Side-chain substitutions in a nanobody against a Haloarcula DeoR family regulator

The target was a DeoR family transcriptional regulator from Haloarcula, or possibly one domain of it.

Target sequence: MTKWTSRDKIWNTALKKTDEIRPEAFAHAIGVSERTARDCLETMHESGVLSKQGGKGREPAVYSSLVDHPEAAE

Starting nanobody (VHH), numbered sequentially along the chain: QVKLQESGGGLVQPGGSLRLSCASSVPIFILNYMGWYRQAPGKQRELVAGIASDGTTNYADSVKGRFTISRDDAKNTVFLQMNSLTTEDTAVYYCNAGLRLKTGYRDYWGQGTQVTVSS

A model of the two together, with the target as the first chain:
Amino acid sequence: MTKWTSRDKIWNTALKKTDEIRPEAFAHAIGVSERTARDCLETMHESGVLSKQGGKGREPAVYSSLVDHPEAAE
Amino acid sequence: QVKLQESGGGLVQPGGSLRLSCASSVPIFILNYMGWYRQAPGKQRELVAGIASDGTTNYADSVKGRFTISRDDAKNTVFLQMNSLTTEDTAVYYCNAGLRLKTGYRDYWGQGTQVTVSS
């Protein structure tokens, strides 16, 4: 892996996350803009790799990874 | 939905070369596997070449030494370099990708690109 863009960081980190992905806190934690994180997480949901709750009215969107983690130690 | 788009097919003379591309709507580093399959009229779809997430490649015996699969993570694209083509290589070539979801393994397929090797 040569250089990661903000989008590469979002994809990699979000898919490995085992708990809920709250866009604002997630963006801050990995050092990307909130706008980039929100756009990318929504794209990942549309691609079928994240589930989504909320995002209607005043309810913030919350995502979770649908990817099975490659747990070789099992 | 993961989307795959093939390009680079066409008509080529025997002994010629073509390079197929498969662009992914998602970063290819998240995918467990990408590969190329082909299907000639009246034949079963067959594996041509594959590349796993760890970089391990595999090839059908009929293409070893002539075809090379590679990936470019920056472009979200997998390539198939096809050299020393013969009429037996004429087929529709399909890009395939696999991803292990919690609900099970998912395969994604492109629409295919025609490769025709003819004098």

All structures and effects were computed rather than measured, each outcome coming from a comparison of predicted interfaces.

1. The first variant combined Pro27→Met and Ile30→Tyr in the binder's CDR1, where Pro27 had rested on target Trp11 and Ile30 on target Trp11 and Leu15. In the prediction, the pair seemed to diminish affinity greatly relative to the starting design, which remained the reference. No reliable binding mode emerged. The larger side chains may have fitted this hydrophobic patch poorly, although their effects could not be separated.

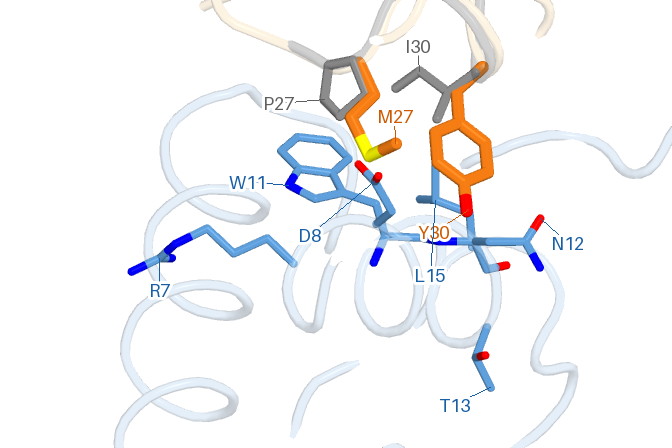
Pro27→Met and Ile30→Tyr, overlaid on the reference pose near target Trp11, Asn12 and Leu15, with old side chains gray, new ones orange and target residues blue. Dashes in these pictures mark polar contacts in a single prediction; the text goes by what most predictions agree on, which may be fewer bonds.

2. Gly98→Glu and Tyr105→Glu replaced two CDR3 residues that had no persistent contact with the target. Judged against the reference, the variant's predicted hold was far looser. Its placement on the target was uncertain, and lost direct contacts could not explain this. An altered loop shape or repulsion from acidic target residues was a possible cause.

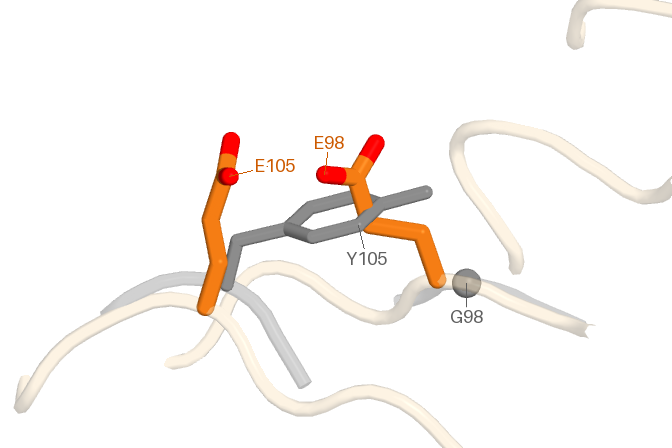
Gly98→Glu and Tyr105→Glu, with no target residue near enough to be drawn.

3. Ser53→Glu in CDR2 was paired with Asp107→Ala in CDR3; neither original residue had steadily touched the target. The calculation suggested better binding, and the variant became the reference. Neither new residue formed a lasting contact, so the interface offered no direct explanation, and the gain could not be assigned to either substitution.

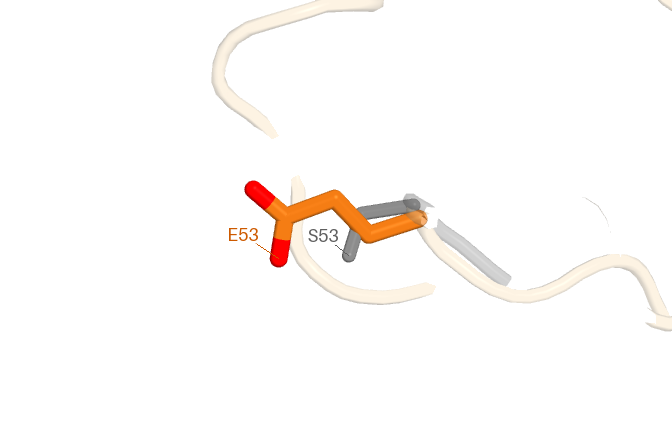
Ser53→Glu, with no target residue within drawing range.

4. Arg100→Phe changed a CDR3 residue that engaged target Asp68 through packing, a salt bridge and a hydrogen bond between the backbones. With phenylalanine in place, the binder was predicted to underperform the reference. Only the backbone bond survived. A neutral ring was presumably a poorer partner for aspartate than the flexible, positively charged arginine.

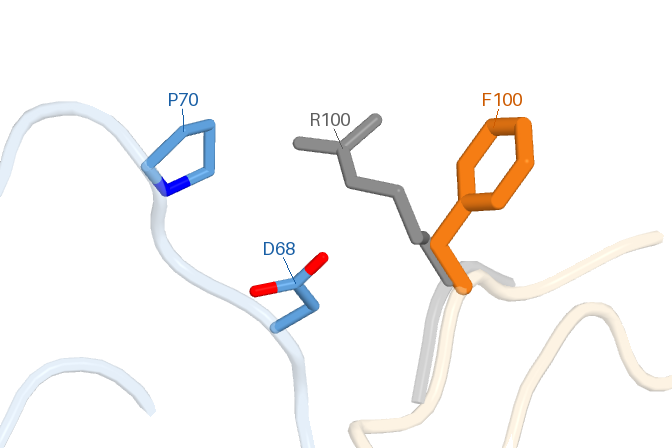
Arg100→Phe beside target Asp68 and Pro70.

5. Leu99→Tyr and Lys102→Tyr were made together in CDR3. Leu99 had lain against target Val67, while Lys102 had hydrogen-bonded to the backbone of target Ser65 and Leu66 and packed along Leu66, Val67 and Asp68. The substitutions seemed to reduce modelled affinity sharply. The binder could not be placed with confidence, perhaps because one or both rings disturbed the close approach of the two backbones.

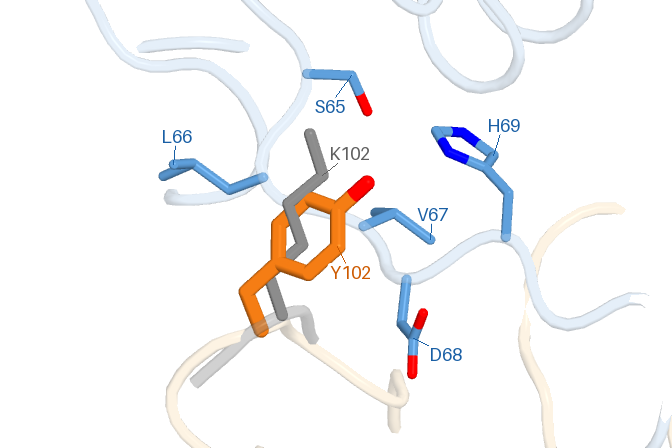
Lys102→Tyr alongside target residues Ser65 to His69.

6. Leu101→Phe enlarged a CDR3 side chain that touched target Leu66 and Val67. The variant's computed hold was firmer than that of the reference, and the substitution was carried forward. Phe101 kept those contacts and also reached target Gly48 and Val49. The broad nonpolar ring probably spanned the two target loop segments in a way that leucine could not.

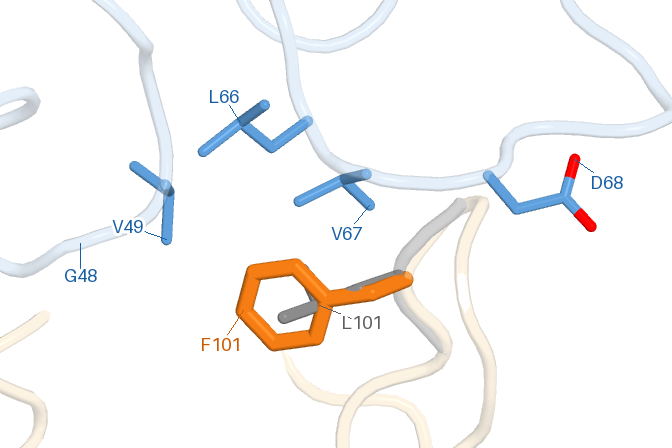
Leu101→Phe among target Gly48, Val49, Leu66 and Val67.

7. Arg100→Gly removed the CDR3 side chain that, in the new reference, packed against target Asp68. The prediction pointed to poorer binding. Glycine preserved the backbone hydrogen bond to Asp68 but lost the packing, as phenylalanine had. The similar result with such different residues suggested that the arginine side chain itself contributed.

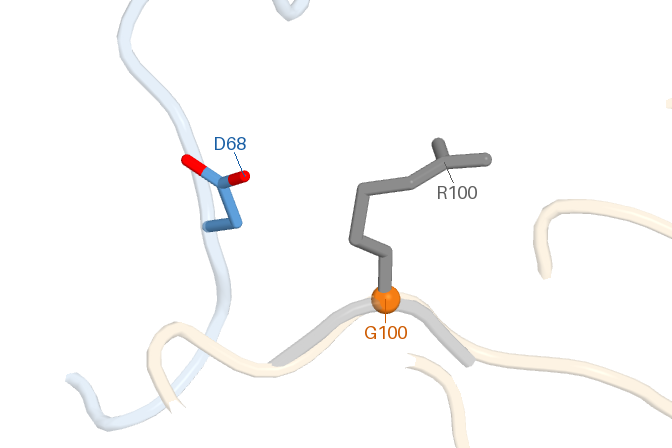
Arg100→Gly opposite target Asp68.

8. Phe101→Val and Lys102→Tyr altered adjacent CDR3 residues, the former covering target Gly48, Val49, Leu66 and Val67, the latter running along target Ser65 to Asp68. With both in place, the binder fell far below the reference in predicted binding. No dependable complex was obtained. Valine may have been too short to span the loops, and tyrosine may have disrupted the hydrogen bonding of lysine, but neither effect was isolated.

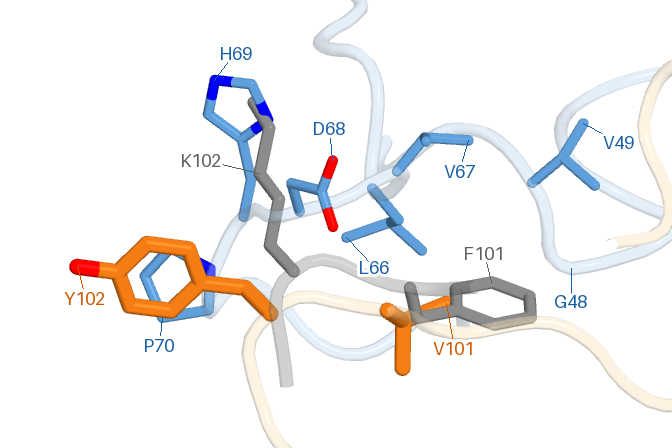
Phe101→Val and Lys102→Tyr near target Gly48, Val49 and Leu66 to Pro70.

9. Leu99→Tyr was next made alone, at the CDR3 position resting on target Val67. It appeared to lower predicted affinity severely. The binder again lacked a well-defined position, so this substitution could have sufficed for the loss in variant 5. The space beside Val67 probably suited an aliphatic side chain better than a longer ring with a polar tip.

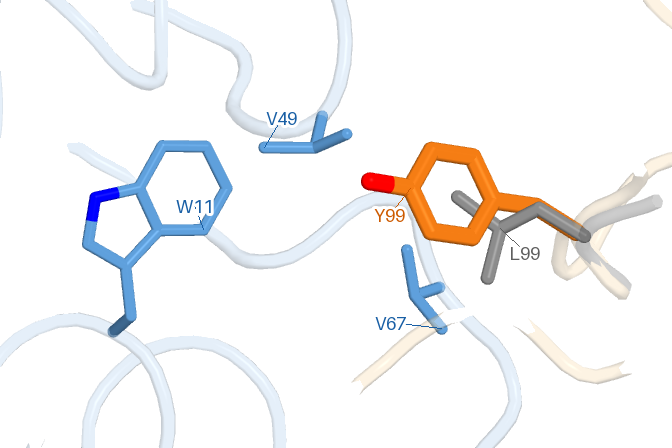
Leu99→Tyr with target Trp11, Val49 and Val67.

10. Pro27→Asn replaced a CDR1 contact with target Trp11, while Phe101→Leu reverted the CDR3 residue bridging the target loops. Against the reference, the variant's modelled hold was much looser. Asn27 formed a backbone hydrogen bond to target Asn12 in place of the Trp11 contact, and Leu101 touched only Leu66 and Val67. The binder also shifted: its Ile30 reached target Lys16 and its Arg106 bonded to the backbone of target Ser47, but its Gln1 lost target Glu46 and its Phe29 left target Asp8 and Asn12. The loss exceeded the gain in variant 6, suggesting that the rigid proline helped to seat CDR1.

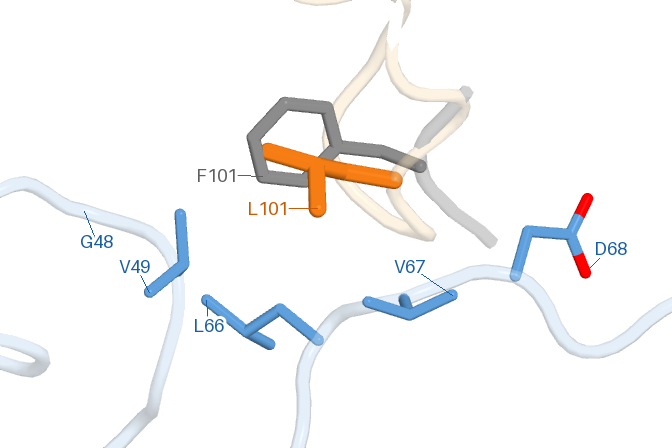
Phe101→Leu beside target Gly48, Val49, Leu66 and Val67.

11. Leu99→Ile and Arg100→Tyr changed the CDR3 residues lying against target Val67 and Asp68, respectively. The computed comparison indicated poorer binding. Ile99 still touched Val67, whereas Tyr100 retained only the backbone bond to Asp68. This resembled the earlier replacements of arginine, although a cost from isoleucine could not be excluded.

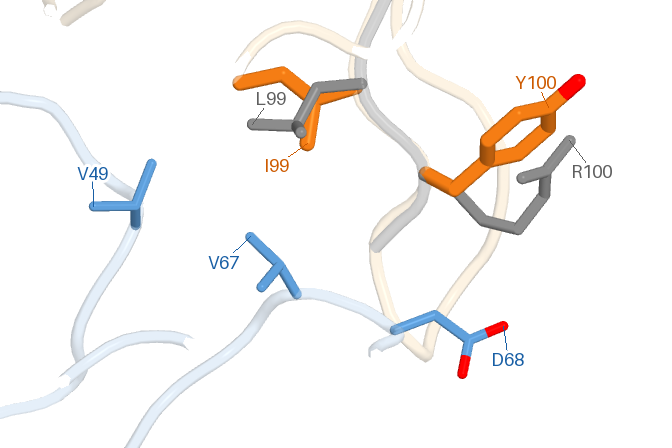
Leu99→Ile and Arg100→Tyr near target Val49, Val67 and Asp68.

12. Phe29→Leu altered a CDR1 residue that contacted target Trp4 and, on a target helix, Asp8 and Asn12. With leucine in place, the binder was predicted to underperform the reference by a wide margin. Leu29 reached only Asp8. Because both side chains were hydrophobic, the reach and flat face of the ring were probably what mattered.

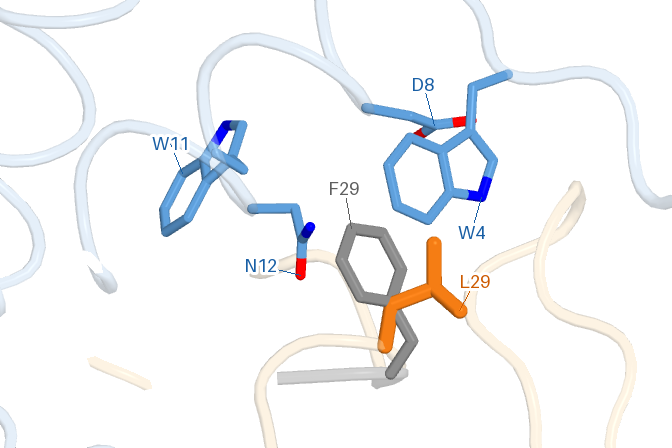
Phe29→Leu among target Trp4, Asp8, Trp11 and Asn12.

13. Tyr33→Trp, at a CDR1 position without stable target contact, accompanied Phe101→Leu, at the CDR3 position covering target Gly48, Val49, Leu66 and Val67. Together they seemed to diminish computed affinity. Trp33 gained no lasting contact, and Leu101 gave up Gly48 and Val49. Reversal of variant 6 was a sufficient explanation, leaving the effect of tryptophan unresolved.

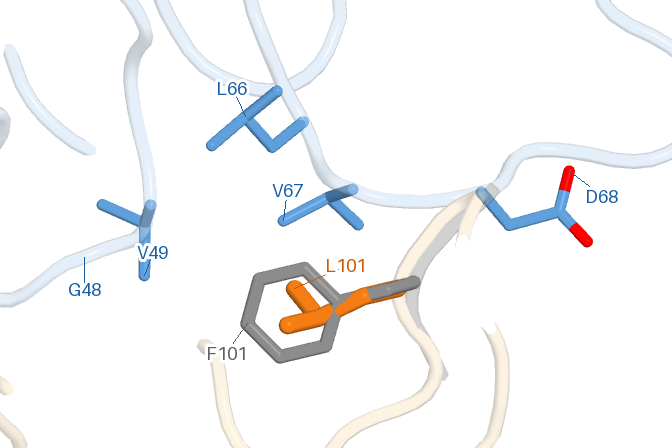
Phe101→Leu facing target Gly48, Val49 and Leu66 to Asp68.

14. Gly98→Arg and Arg100→Val were combined in CDR3, where Gly98 had no steady partner and Arg100 lay against target Asp68. The variant's predicted hold was looser than that of the reference. Val100 kept the backbone bond without the packing, and Arg98 did not consistently engage the target. A positive charge two positions away apparently did not substitute for Arg100.

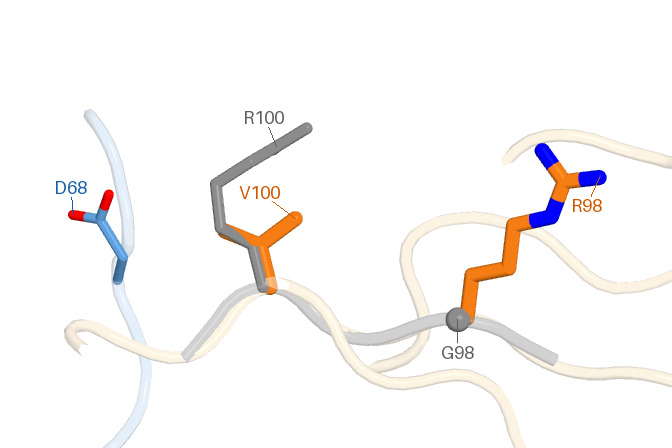
Gly98→Arg and Arg100→Val with target Asp68.

15. Phe29→His in CDR1 and Phe101→Tyr in CDR3 made two rings more polar. Phe29 had touched target Trp4, Asp8 and Asn12, and Phe101 target Gly48, Val49, Leu66 and Val67. The calculation suggested far poorer binding. His29 exchanged the packing for a hydrogen bond to Asn12, and Tyr101 retained only Leu66 and Val67. Polar groups may have been costly to bury at either site, but their shares of the loss were unknown.

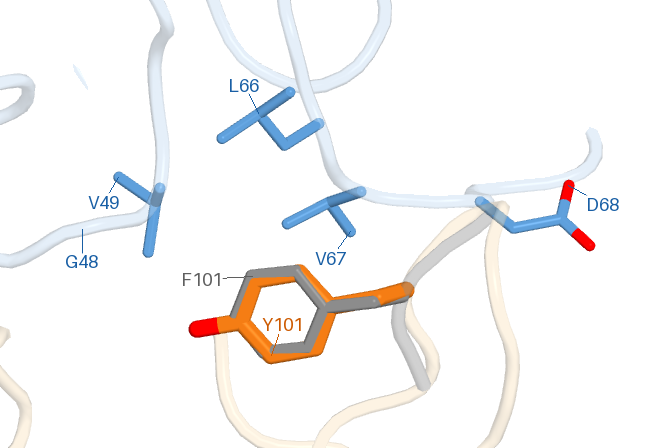
Phe101→Tyr near target Gly48, Val49, Leu66 and Val67.

16. Phe101→Trp and Lys102→Tyr placed bulkier residues at the CDR3 positions that bridged the target loops and followed target Ser65 to Asp68. So modified, the binder trailed the reference greatly in modelled binding. Its position on the target was unresolved. Tryptophan may have been too large, although Lys102→Tyr, present in all of variants 5, 8 and 16 but never tested alone, was also a plausible cause.

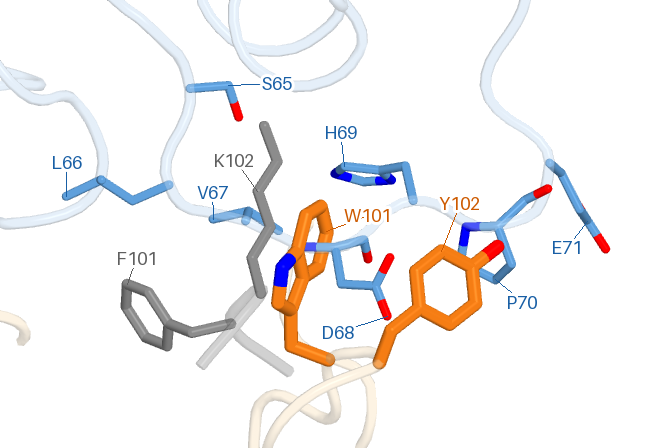
Phe101→Trp and Lys102→Tyr, overlaid on the reference pose beside target Ser65 to Glu71.

17. Lys102→Val changed only the CDR3 residue that bonded to the backbone of target Ser65 and Leu66 and lay along Leu66 to Asp68. It seemed to diminish predicted affinity greatly, and no trustworthy binding mode was found. Lysine probably suited this stretch because its long, flexible chain could lie flat while presenting an amine to the target backbone, a combination that neither valine nor tyrosine offered.

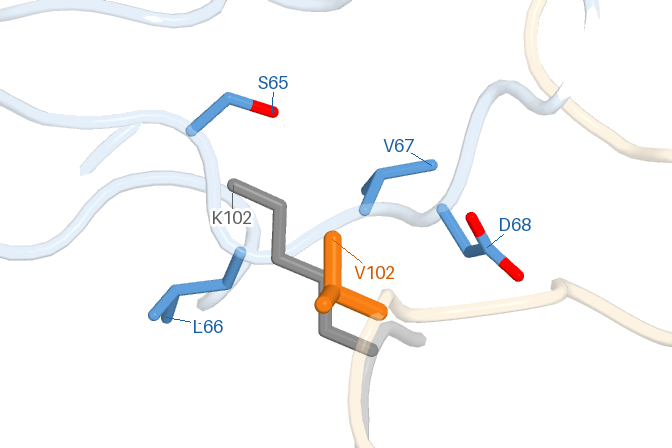
Lys102→Val, overlaid on the reference pose beside target Ser65 to Asp68.

The best design overall was variant 6, which carried Ser53→Glu, Leu101→Phe and Asp107→Ala. It was predicted to bind far better than the starting nanobody, with moderate confidence in the modelled interface.

Final sequence: QVKLQESGGGLVQPGGSLRLSCASSVPIFILNYMGWYRQAPGKQRELVAGIAEDGTTNYADSVKGRFTISRDDAKNTVFLQMNSLTTEDTAVYYCNAGLRFKTGYRAYWGQGTQVTVSS

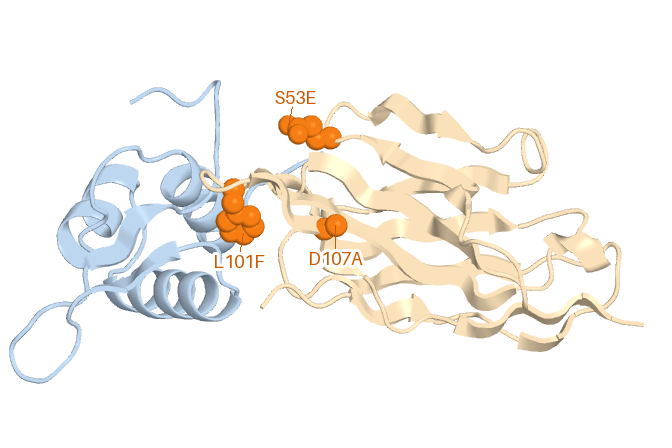
The whole final complex, with the target pale blue, the binder pale orange and the side chains introduced by Ser53→Glu, Leu101→Phe and Asp107→Ala as orange spheres.

The predictions favored a binder whose CDR1 presented nonpolar side chains to the target's helical surface. Binder Val26, Pro27 and Ile30 gathered on target Trp11, Ile30 also reached Leu15, and the ring of Phe29 covered target Trp4, Asp8 and Asn12. At the binder's N-terminus, Gln1 and Val2 added backbone hydrogen bonds to target Glu46 and Ser47.

In CDR3, the predictions favored backbone pairing along target Ser65 to Asp68, supported by an aliphatic residue at position 99, arginine at 100, phenylalanine at 101 and lysine at 102. Phe101, which extended the interface to target Gly48 and Val49, was the only gain traced to a single substitution; Glu53 and Ala107 were favored as a pair, without steady contacts. The changes to avoid on isolated evidence were leucine at 29, tyrosine at 99, valine at 102 and replacement of Arg100. Evidence from combined substitutions also argued against disturbing Pro27 and Ile30, and against polar rings at 29 and 101, tyrosine at 102 and glutamates at 98 and 105.